The target is a ProQ/FINO family protein from Morganellaceae.

Target sequence: PRPKKNKAASAAKPPVPVKKTKVSEPSAVKPEKVPVPPTPPKKRMNIIEALGIITRYWPELFPDGQLRPMKIGLKEDLHLDRKVRELPVSVRTLTRCLSSVSYAGDYRLTVVAGAARYDKDGQPCGTVTPEEEADSVKRLEKLRKRQAKGKA

Starting nanobody, numbered sequentially along the chain: QVQLVESGGGLVQAGGSLRLSCAASGRTFDISAMAWFRQAPGKEREFVAAVYRFLPPHYADSVKGRFTISRDNAKNTVFLQMNSLKPEDTAVYYCAATEEYIVEPIESEFHYWGQGTQVTVSS

Structure prediction before any mutation:
Amino acid sequence: PRPKKNKAASAAKPPVPVKKTKVSEPSAVKPEKVPVPPTPPKKRMNIIEALGIITRYWPELFPDGQLRPMKIGLKEDLHLDRKVRELPVSVRTLTRCLSSVSYAGDYRLTVVAGAARYDKDGQPCGTVTPEEEADSVKRLEKLRKRQAKGKA
Amino acid sequence: QVQLVESGGGLVQAGGSLRLSCAASGRTFDISAMAWFRQAPGKEREFVAAVYRFLPPHYADSVKGRFTISRDNAKNTVFLQMNSLKPEDTAVYYCAATEEYIVEPIESEFHYWGQGTQVTVSS
């Protein structure tokens, strides 16, 4: 029921299936006899890694690696472009990259009312509303509180 | 913790140039911004320039066009290239760093400070 139907008109050629090379870390920890060592958990992707991936395929979105507000709906645009261009990045990885950027404090600093938003090609596409800025301020306040608690 | 060590200060004639360096060591992963501040004798410490991980740098109006701040991420080093120096630029220059997500680089938002390096610009 959703975006899938509308994309069919723009994707004339069949997309190449996403390569499912899940070179996942094989969990070698099957026995429960040892305490689980500090394995890296399902990590929230850090912003440096996320930006590296995003700018590799969409360098005009964040020129020189500099963050700026993203177009509303950009997530959908990038997923479509990933499929059309057959990029070697999975749906899951791209989703994690976009989540990492959108919730990062560094990103939220850019989300001020009146600032332009940018599409995947670096073109202005909308502006930040005062309500969106207010949401960003709330996020930043949560991050500052978390930092204050974590200082010991 | 984070330790900051400045270098590159000295005596220079008006119109000249200097390049300051600030090397950061320790737990630098969480540093969101680094900045230069300066304090002339008898004056309050004032902001000069800031560099961020993913935002354009900021400059005080008094140094725009003359100073350039940059960062070498591989070495955790921040530089301040100071051109067209004036006697009014004479001050102790301090490197500072913060883990806070800040827009305006106000002195109170910076938690790590170097010991300072003297810059003297003679007429």
């Amino acid at each position: 029921p959703r975006p899938k139907k509308n994309k069919a008109a723009s994707a004339a050629k069949p997309p190449v299936p996403v390569k499912k090379t899940k070179v996942s870390e094989p969990s070698a920890v099957k026995p429960e006899k040892v305490p689980v060592p500090p394995t890296p958990p399902k990590k929230r992707m850090n912003i440096i890694e996320a930006l590296g991936i995003i700018t590799r395929y969409w360098p005009e979105l964040f020129p020189d690696g500099q963050l700026r507000p993203m177009k509303i709906g950009l997530k959908e645009d990038l997923h479509l472009d990933r499929k059309v261009r057959e990029l070697p990045v999975s749906v899951r990885t791209l989703t994690r990259c976009l989540s990492s950027v959108s919730y990062a404090g560094d990103y939220r600093l850019t989300v001020v009312a009146g600032a332009a938003r940018y599409d995947k090609d670096g073109q202005p596409c909308g502006t930040v509303t005062p309500e969106e800025e207010a949401d960003s301020v709330k996020r930043l306040e949560k991050l500052r509180k978390r930092q204050a608690k974590g200082k010991a | 913790q984070v330790q900051l060590v400045e270098s590159g200060g000295g005596l220079v004639q008006a119109g000249g140039s200097l390049r300051l360096s600030c090397a950061a060591s320790g737990r630098t992963f969480d540093i969101s911004a680094m900045a230069w501040f300066r304090q002339a004798p008898g004056k309050e410490r004032e902001f000069v320039a800031a560099v961020y991980r993913f935002l354009p740098p900021h400059y005080a109006d008094s140094v725009k066009g003359r100073f350039t701040i940059s960062r070498d991420n591989a070495k955790n080093t921040v530089f301040l290239q100071m051109n067209s120096l004036k006697p009014e630029d004479t001050a102790v220059y301090y490197c500072a760093a913060t883990e806070e997500y800040i827009v305006e680089p106000i002195e109170s938002e910076f938690h790590y400070w170097g010991q300072g390096t003297q810059v003297t610009v003679s007429s």

All structures and binding effects described here are computed, and however reasonable they look, none has been measured.

## Mutant 1: F54I and Y101M

Changing the binder by F54I in CDR2 and Y101M in CDR3 is predicted to impair binding. Both replace an aromatic ring with a nonaromatic hydrophobic side chain. Neither design can be placed reliably on the target, so contacts offer no explanation. The starting nanobody remains the current lead.

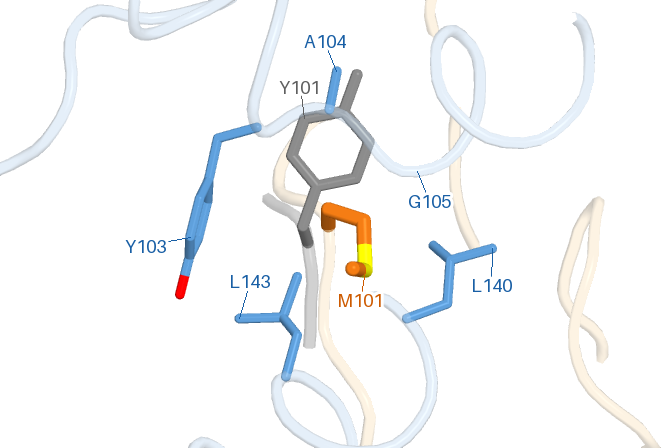
Y101M near target Y103, A104, G105, L140 and L143, with the old binder laid onto the new pose (old side chain gray, new one orange, target residues blue). These views use one predicted model apiece and draw its polar contacts as dashes; only those that persist from model to model count as bonds in the text.

## Mutant 2: L55Y and E109D

The mutant with L55Y in CDR2 and E109D in CDR3 underperforms in silico. One change adds a bulky ring and the other shortens an acidic side chain, but with the pose still uncertain, neither can be blamed.

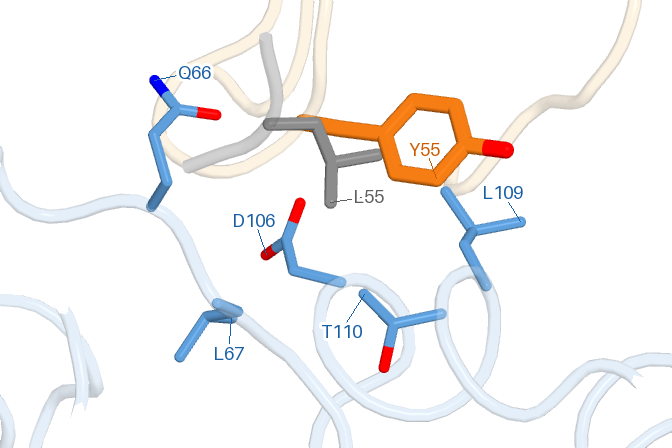
L55Y with target Q66, L67, D106, L109 and T110.

## Mutant 3: F54T

F54T is computed to be unfavorable. Threonine is smaller and more polar than phenylalanine, so CDR2 may be losing useful hydrophobic surface, although there is no dependable pose to confirm this.

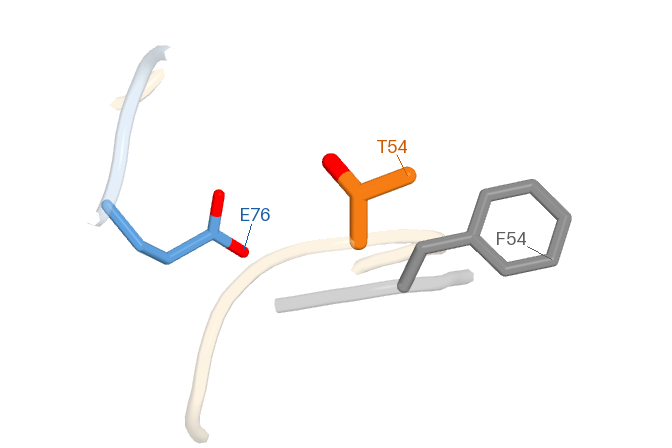
F54T near target E76, with the old binder laid onto the new pose.

## Mutant 4: V103R

V103R, in CDR3, is predicted to improve binding greatly. The nanobody now adopts a well-defined pose, in which its R103 forms a salt bridge with target E133. Arginine offers reach and a positive charge that valine lacks, which plausibly anchors the loop to this target helix. This mutant becomes the current lead.

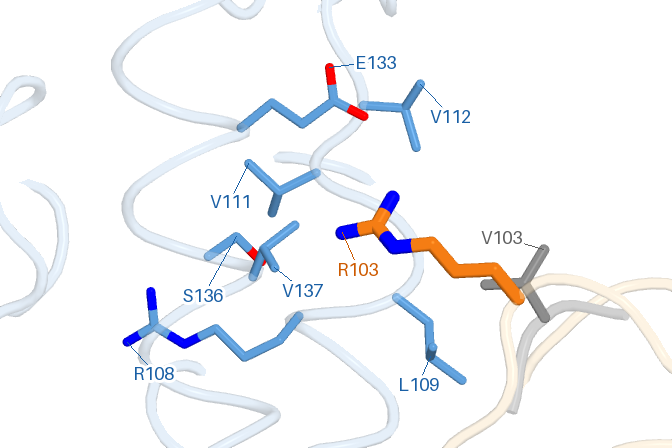
V103R with target E133 and its surroundings, including L109, S136 and V137.

## Mutant 5: F54R and Y101E

Together, F54R and Y101E are computed to be highly unfavorable. In the current lead, F54 sits against target I47, I48, L51, L67 and D106, and its backbone hydrogen-bonds to that of L67. Binder Y101 rests on target G105, D106, L109 and L140.

The mutant has no reliable pose. Putting charges into two largely hydrophobic patches is probably costly, because charged groups resist giving up their water, but the two effects cannot be separated.

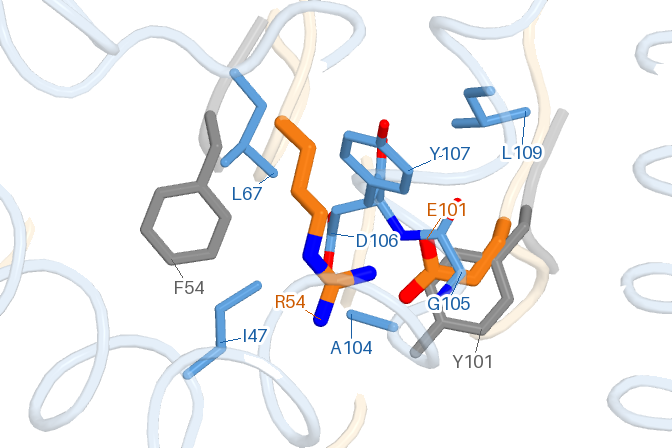
F54R and Y101E laid onto the current lead's pose, near target I47, L67, G105, D106 and L109.

## Mutant 6: F29S, Y52S, Y101W and R103L

Combining F29S, Y52S, Y101W and R103L is predicted to impair binding severely. In the current lead, F29 in CDR1 and Y52 in CDR2 make no lasting contact with the target. Y101W enlarges a ring already lying against the target, and R103L removes the charge that pairs with target E133. The pose becomes uncertain, and the CDR3 changes are the likelier causes, though neither is isolated here.

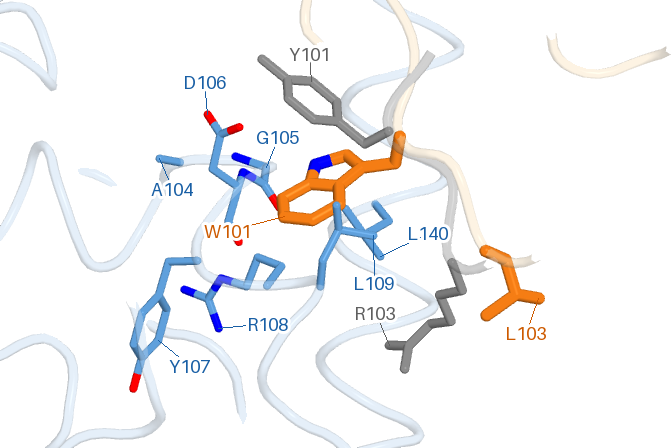
Y101W and R103L laid onto the current lead's pose, near target G105, D106, L109 and L140.

## Mutant 7: R103N

With R103N alone, the binder underperforms in silico by a wide margin. Asparagine is polar but short and neutral, so it cannot reproduce the salt bridge to target E133, and the defined pose disappears. Polarity alone seems insufficient: the position appears to need arginine's length, its charge, or both.

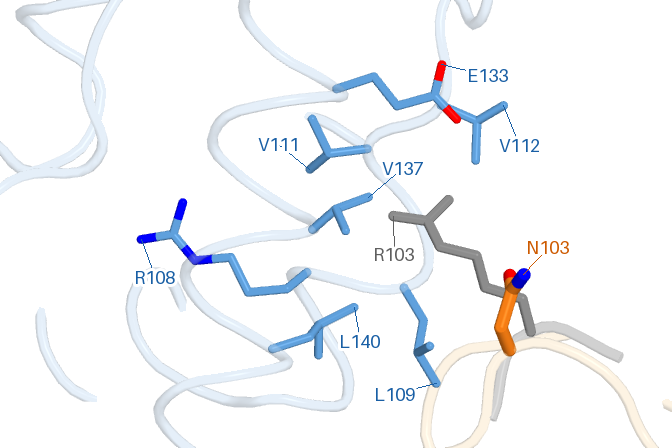
R103N laid onto the current lead's pose, near target L109, E133, V137 and L140.

## Mutant 8: S32N and E100M

The pair S32N in CDR1 and E100M in CDR3 is computed to be favorable. Binder S32 has no consistent partner, and N32 only grazes target D106. Binder E100 lies against target R144 and forms a salt bridge with it, whereas M100 gives up the charge pair and lies along both R144 and Q147. Next door, binder Y101 gains packing and a backbone hydrogen bond with target Q147.

Flexible, nonpolar methionine may let CDR3 settle more snugly on this helix, although N32 could also contribute. Both changes are carried forward.

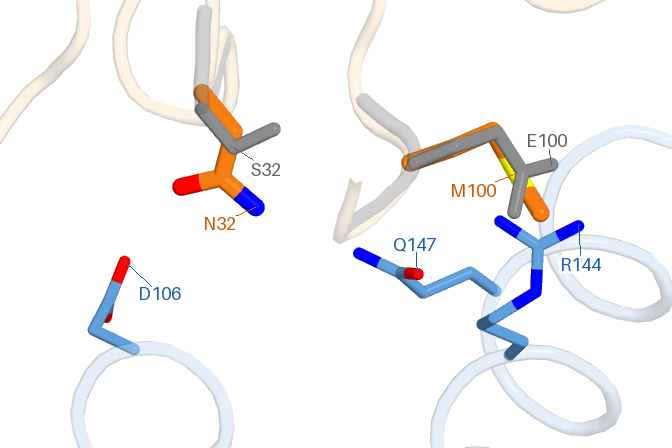
E100M and S32N with target D106, R144 and Q147.

## Mutant 9: Y101N

Y101N is predicted to impair binding sharply. The current lead's tyrosine touches target G105, D106, L109, L143 and Q147, with backbone hydrogen bonds to R144 and Q147. Asparagine manages only a contact with G105 and a hydrogen bond to Q147. It is probably too small and polar to span the two helical stretches that the ring connects.

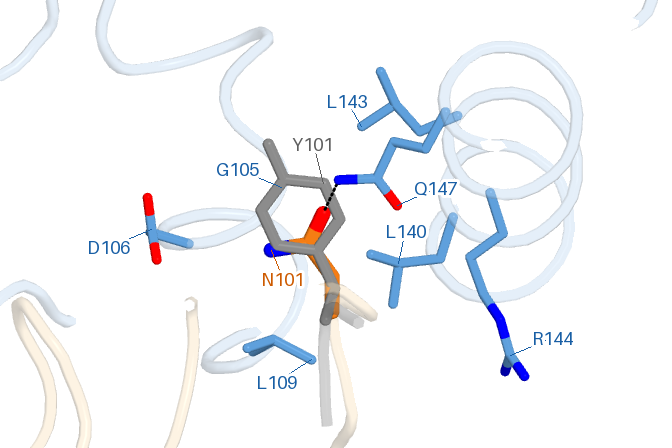
Y101N with target G105, D106, L109, L140, L143, R144 and Q147.

## Mutant 10: P56Q and E99L

P56Q in CDR2 and E99L in CDR3 leave predicted binding essentially unchanged. Binder Q56 keeps proline's contact with target Q66, and both it and binder L55 gain backbone hydrogen bonds to that residue. Binder L99 retains the backbone hydrogen bond to target Q147 but loses glutamate's contact with target K151. The gains and the loss may cancel, or all may be minor. Neither change is kept.

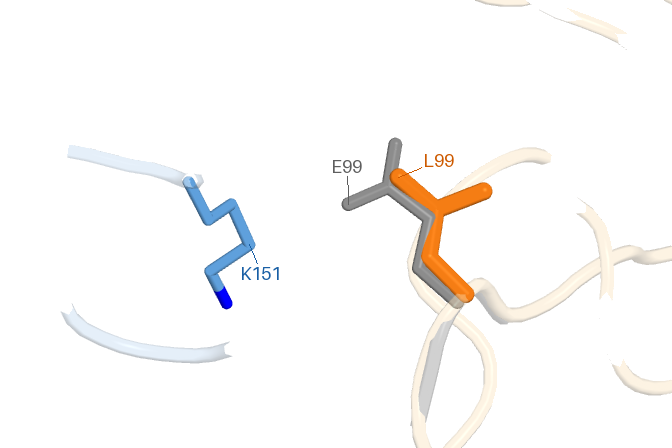
E99L with target K151.

## Mutant 11: Y52R, F54L, P105F and H111D

A mutant carrying Y52R and F54L in CDR2, with P105F and H111D in CDR3, outperforms the current lead in silico. Binder L54 keeps the backbone hydrogen bond with target L67 and the contacts with I47, L51, L67 and D106. It also reaches target I48, which F54 no longer touches at this stage. Binder D111 replaces histidine's hydrogen bond and packing against target K151 with a salt bridge.

Binder R52 just brushes target L109, where tyrosine has no stable contact, and position 105 has no regular partner before or after. Meanwhile, binder R103 gains contact with target V137 and L140 and loses a hydrogen bond to the backbone of L109. Leucine's fit and the new charge pair are plausible contributors, but no single change can be credited. All four enter the current lead.

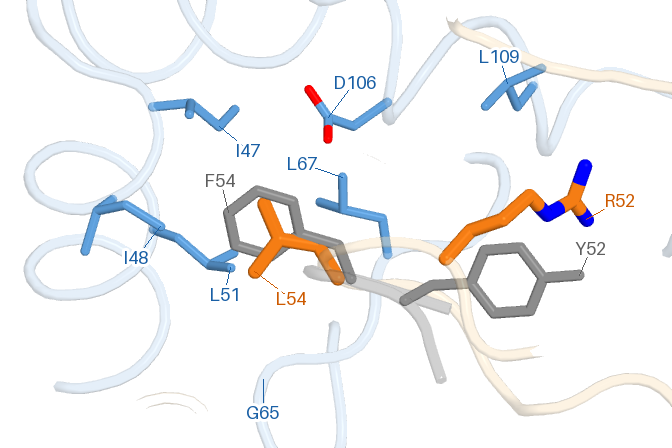
F54L and Y52R with target I47, I48, L51, G65, L67, D106 and L109.

## Mutant 12: R52G

R52G is computed to be strongly unfavorable. The binder loses only a glancing contact with target L109, too little to explain the result. Glycine may make CDR2 more flexible or remove support for neighboring interface residues.

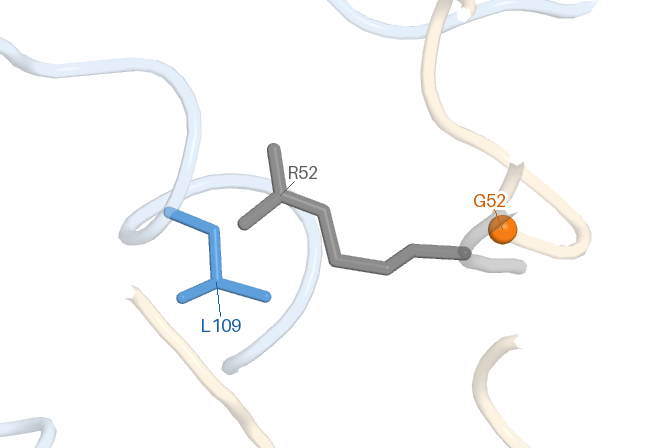
R52G with target L109.

## Mutant 13: L54V, P56Y, E99Q and M100E

The combination of L54V, P56Y, E99Q and M100E underperforms badly in silico. The shorter binder V54 keeps its other contacts but no longer reaches target I47 and I48. Binder E100 recovers the salt bridge to target R144 at the expense of methionine's packing against R144 and Q147, while binder Q99 preserves the backbone hydrogen bond to Q147.

The pose shifts, and CDR2 makes some gains. Binder Y56 stays against target Q66 and hydrogen-bonds to the backbone of target P63, binder L55 and Y56 add backbone hydrogen bonds to Q66, and binder R52 settles onto target L109. In CDR3, however, Y101 loses its backbone hydrogen bond to target R144, and R103 leaves target V137. The added polar contacts apparently cannot repay the lost packing, though each change's share is unknown.

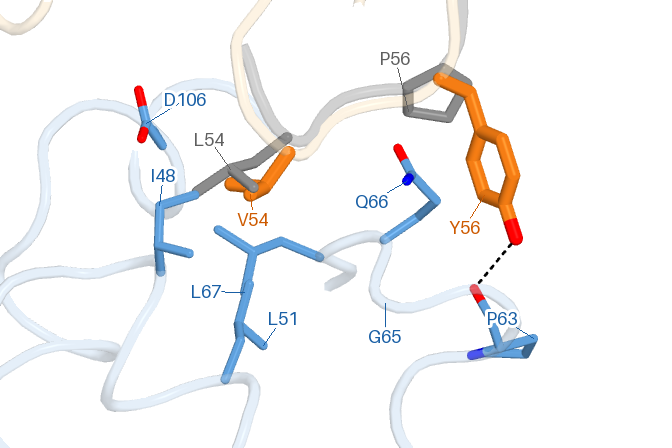
L54V and P56Y with target I48, L51, P63, G65, Q66, L67 and D106.

## Mutant 14: Y101F

Y101F is computed to be roughly neutral. Phenylalanine keeps the contacts with target G105, D106, L109 and Q147 and the backbone hydrogen bonds to R144 and Q147, but loses touch with L140 and L143. This suggests that the ring matters more than the hydroxyl. The current lead retains tyrosine.

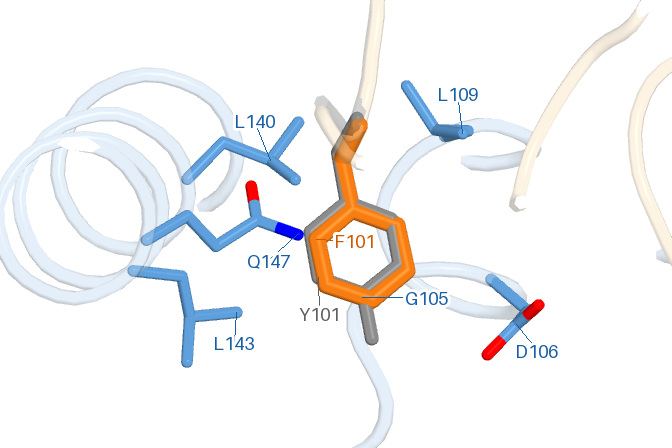
Y101F with target G105, D106, L109, L140, L143 and Q147.

## Mutant 15: Y101K

Y101K is predicted to impair binding. Lysine still touches target G105 and L143 and forms a salt bridge with D106, but tyrosine's contacts with L109, L140 and Q147 disappear, as do its backbone hydrogen bonds. Lysine's long carbon chain may partly stand in for the ring, which would fit the milder penalty than for asparagine. The change is not kept.

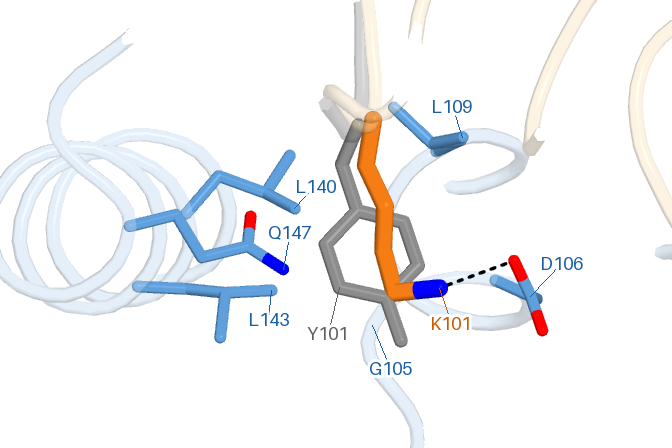
Y101K with target G105, D106, L109, L140, L143 and Q147.

## What the predictions favor

The best design overall is mutant 11, which carries S32N, Y52R, F54L, E100M, V103R, P105F and H111D. Its interface is modelled with confidence, and it is predicted to bind far better than the starting nanobody.

Final sequence: QVQLVESGGGLVQAGGSLRLSCAASGRTFDINAMAWFRQAPGKEREFVAAVRRLLPPHYADSVKGRFTISRDNAKNTVFLQMNSLKPEDTAVYYCAATEMYIREFIESEFDYWGQGTQVTVSS

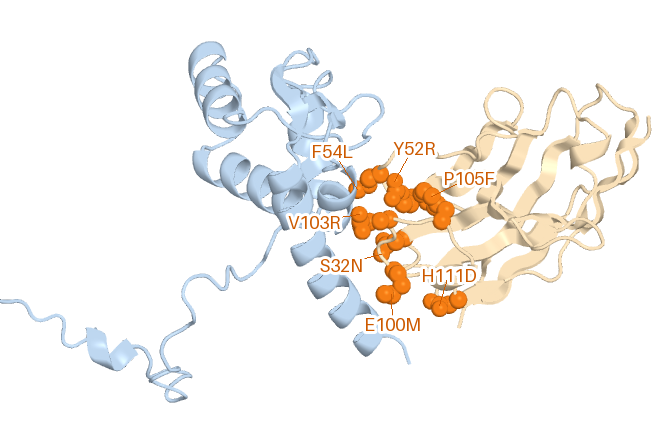
The final complex, with the target pale blue, the binder pale orange and the side chains that differ from the start as orange spheres.

In CDR2, the predictions favor a hydrophobic side chain at position 54, such as leucine, that is long enough to cover target I47, I48, L51 and L67. Around it, binder R53 pairs with target D106, binder L55 rests on target L109, and binder P56 meets target Q66.

In CDR3, they favor tyrosine or phenylalanine at 101, bridging the target helices that bear L109 and Q147, and arginine at 103. That arginine first pairs with target E133 but in the final design lies against V137 and L140, so its long carbon stem may matter alongside its charge. Methionine at 100 appears to suit target R144 and Q147, while the binder's acidic E109 and D111 form salt bridges with target R144 and K151, respectively.

The predictions argue against glycine at binder position 52, small or polar residues at 54, loss of the ring at 101, and shorter, neutral residues at 103. They also caution against giving up broad packing to gain a salt bridge.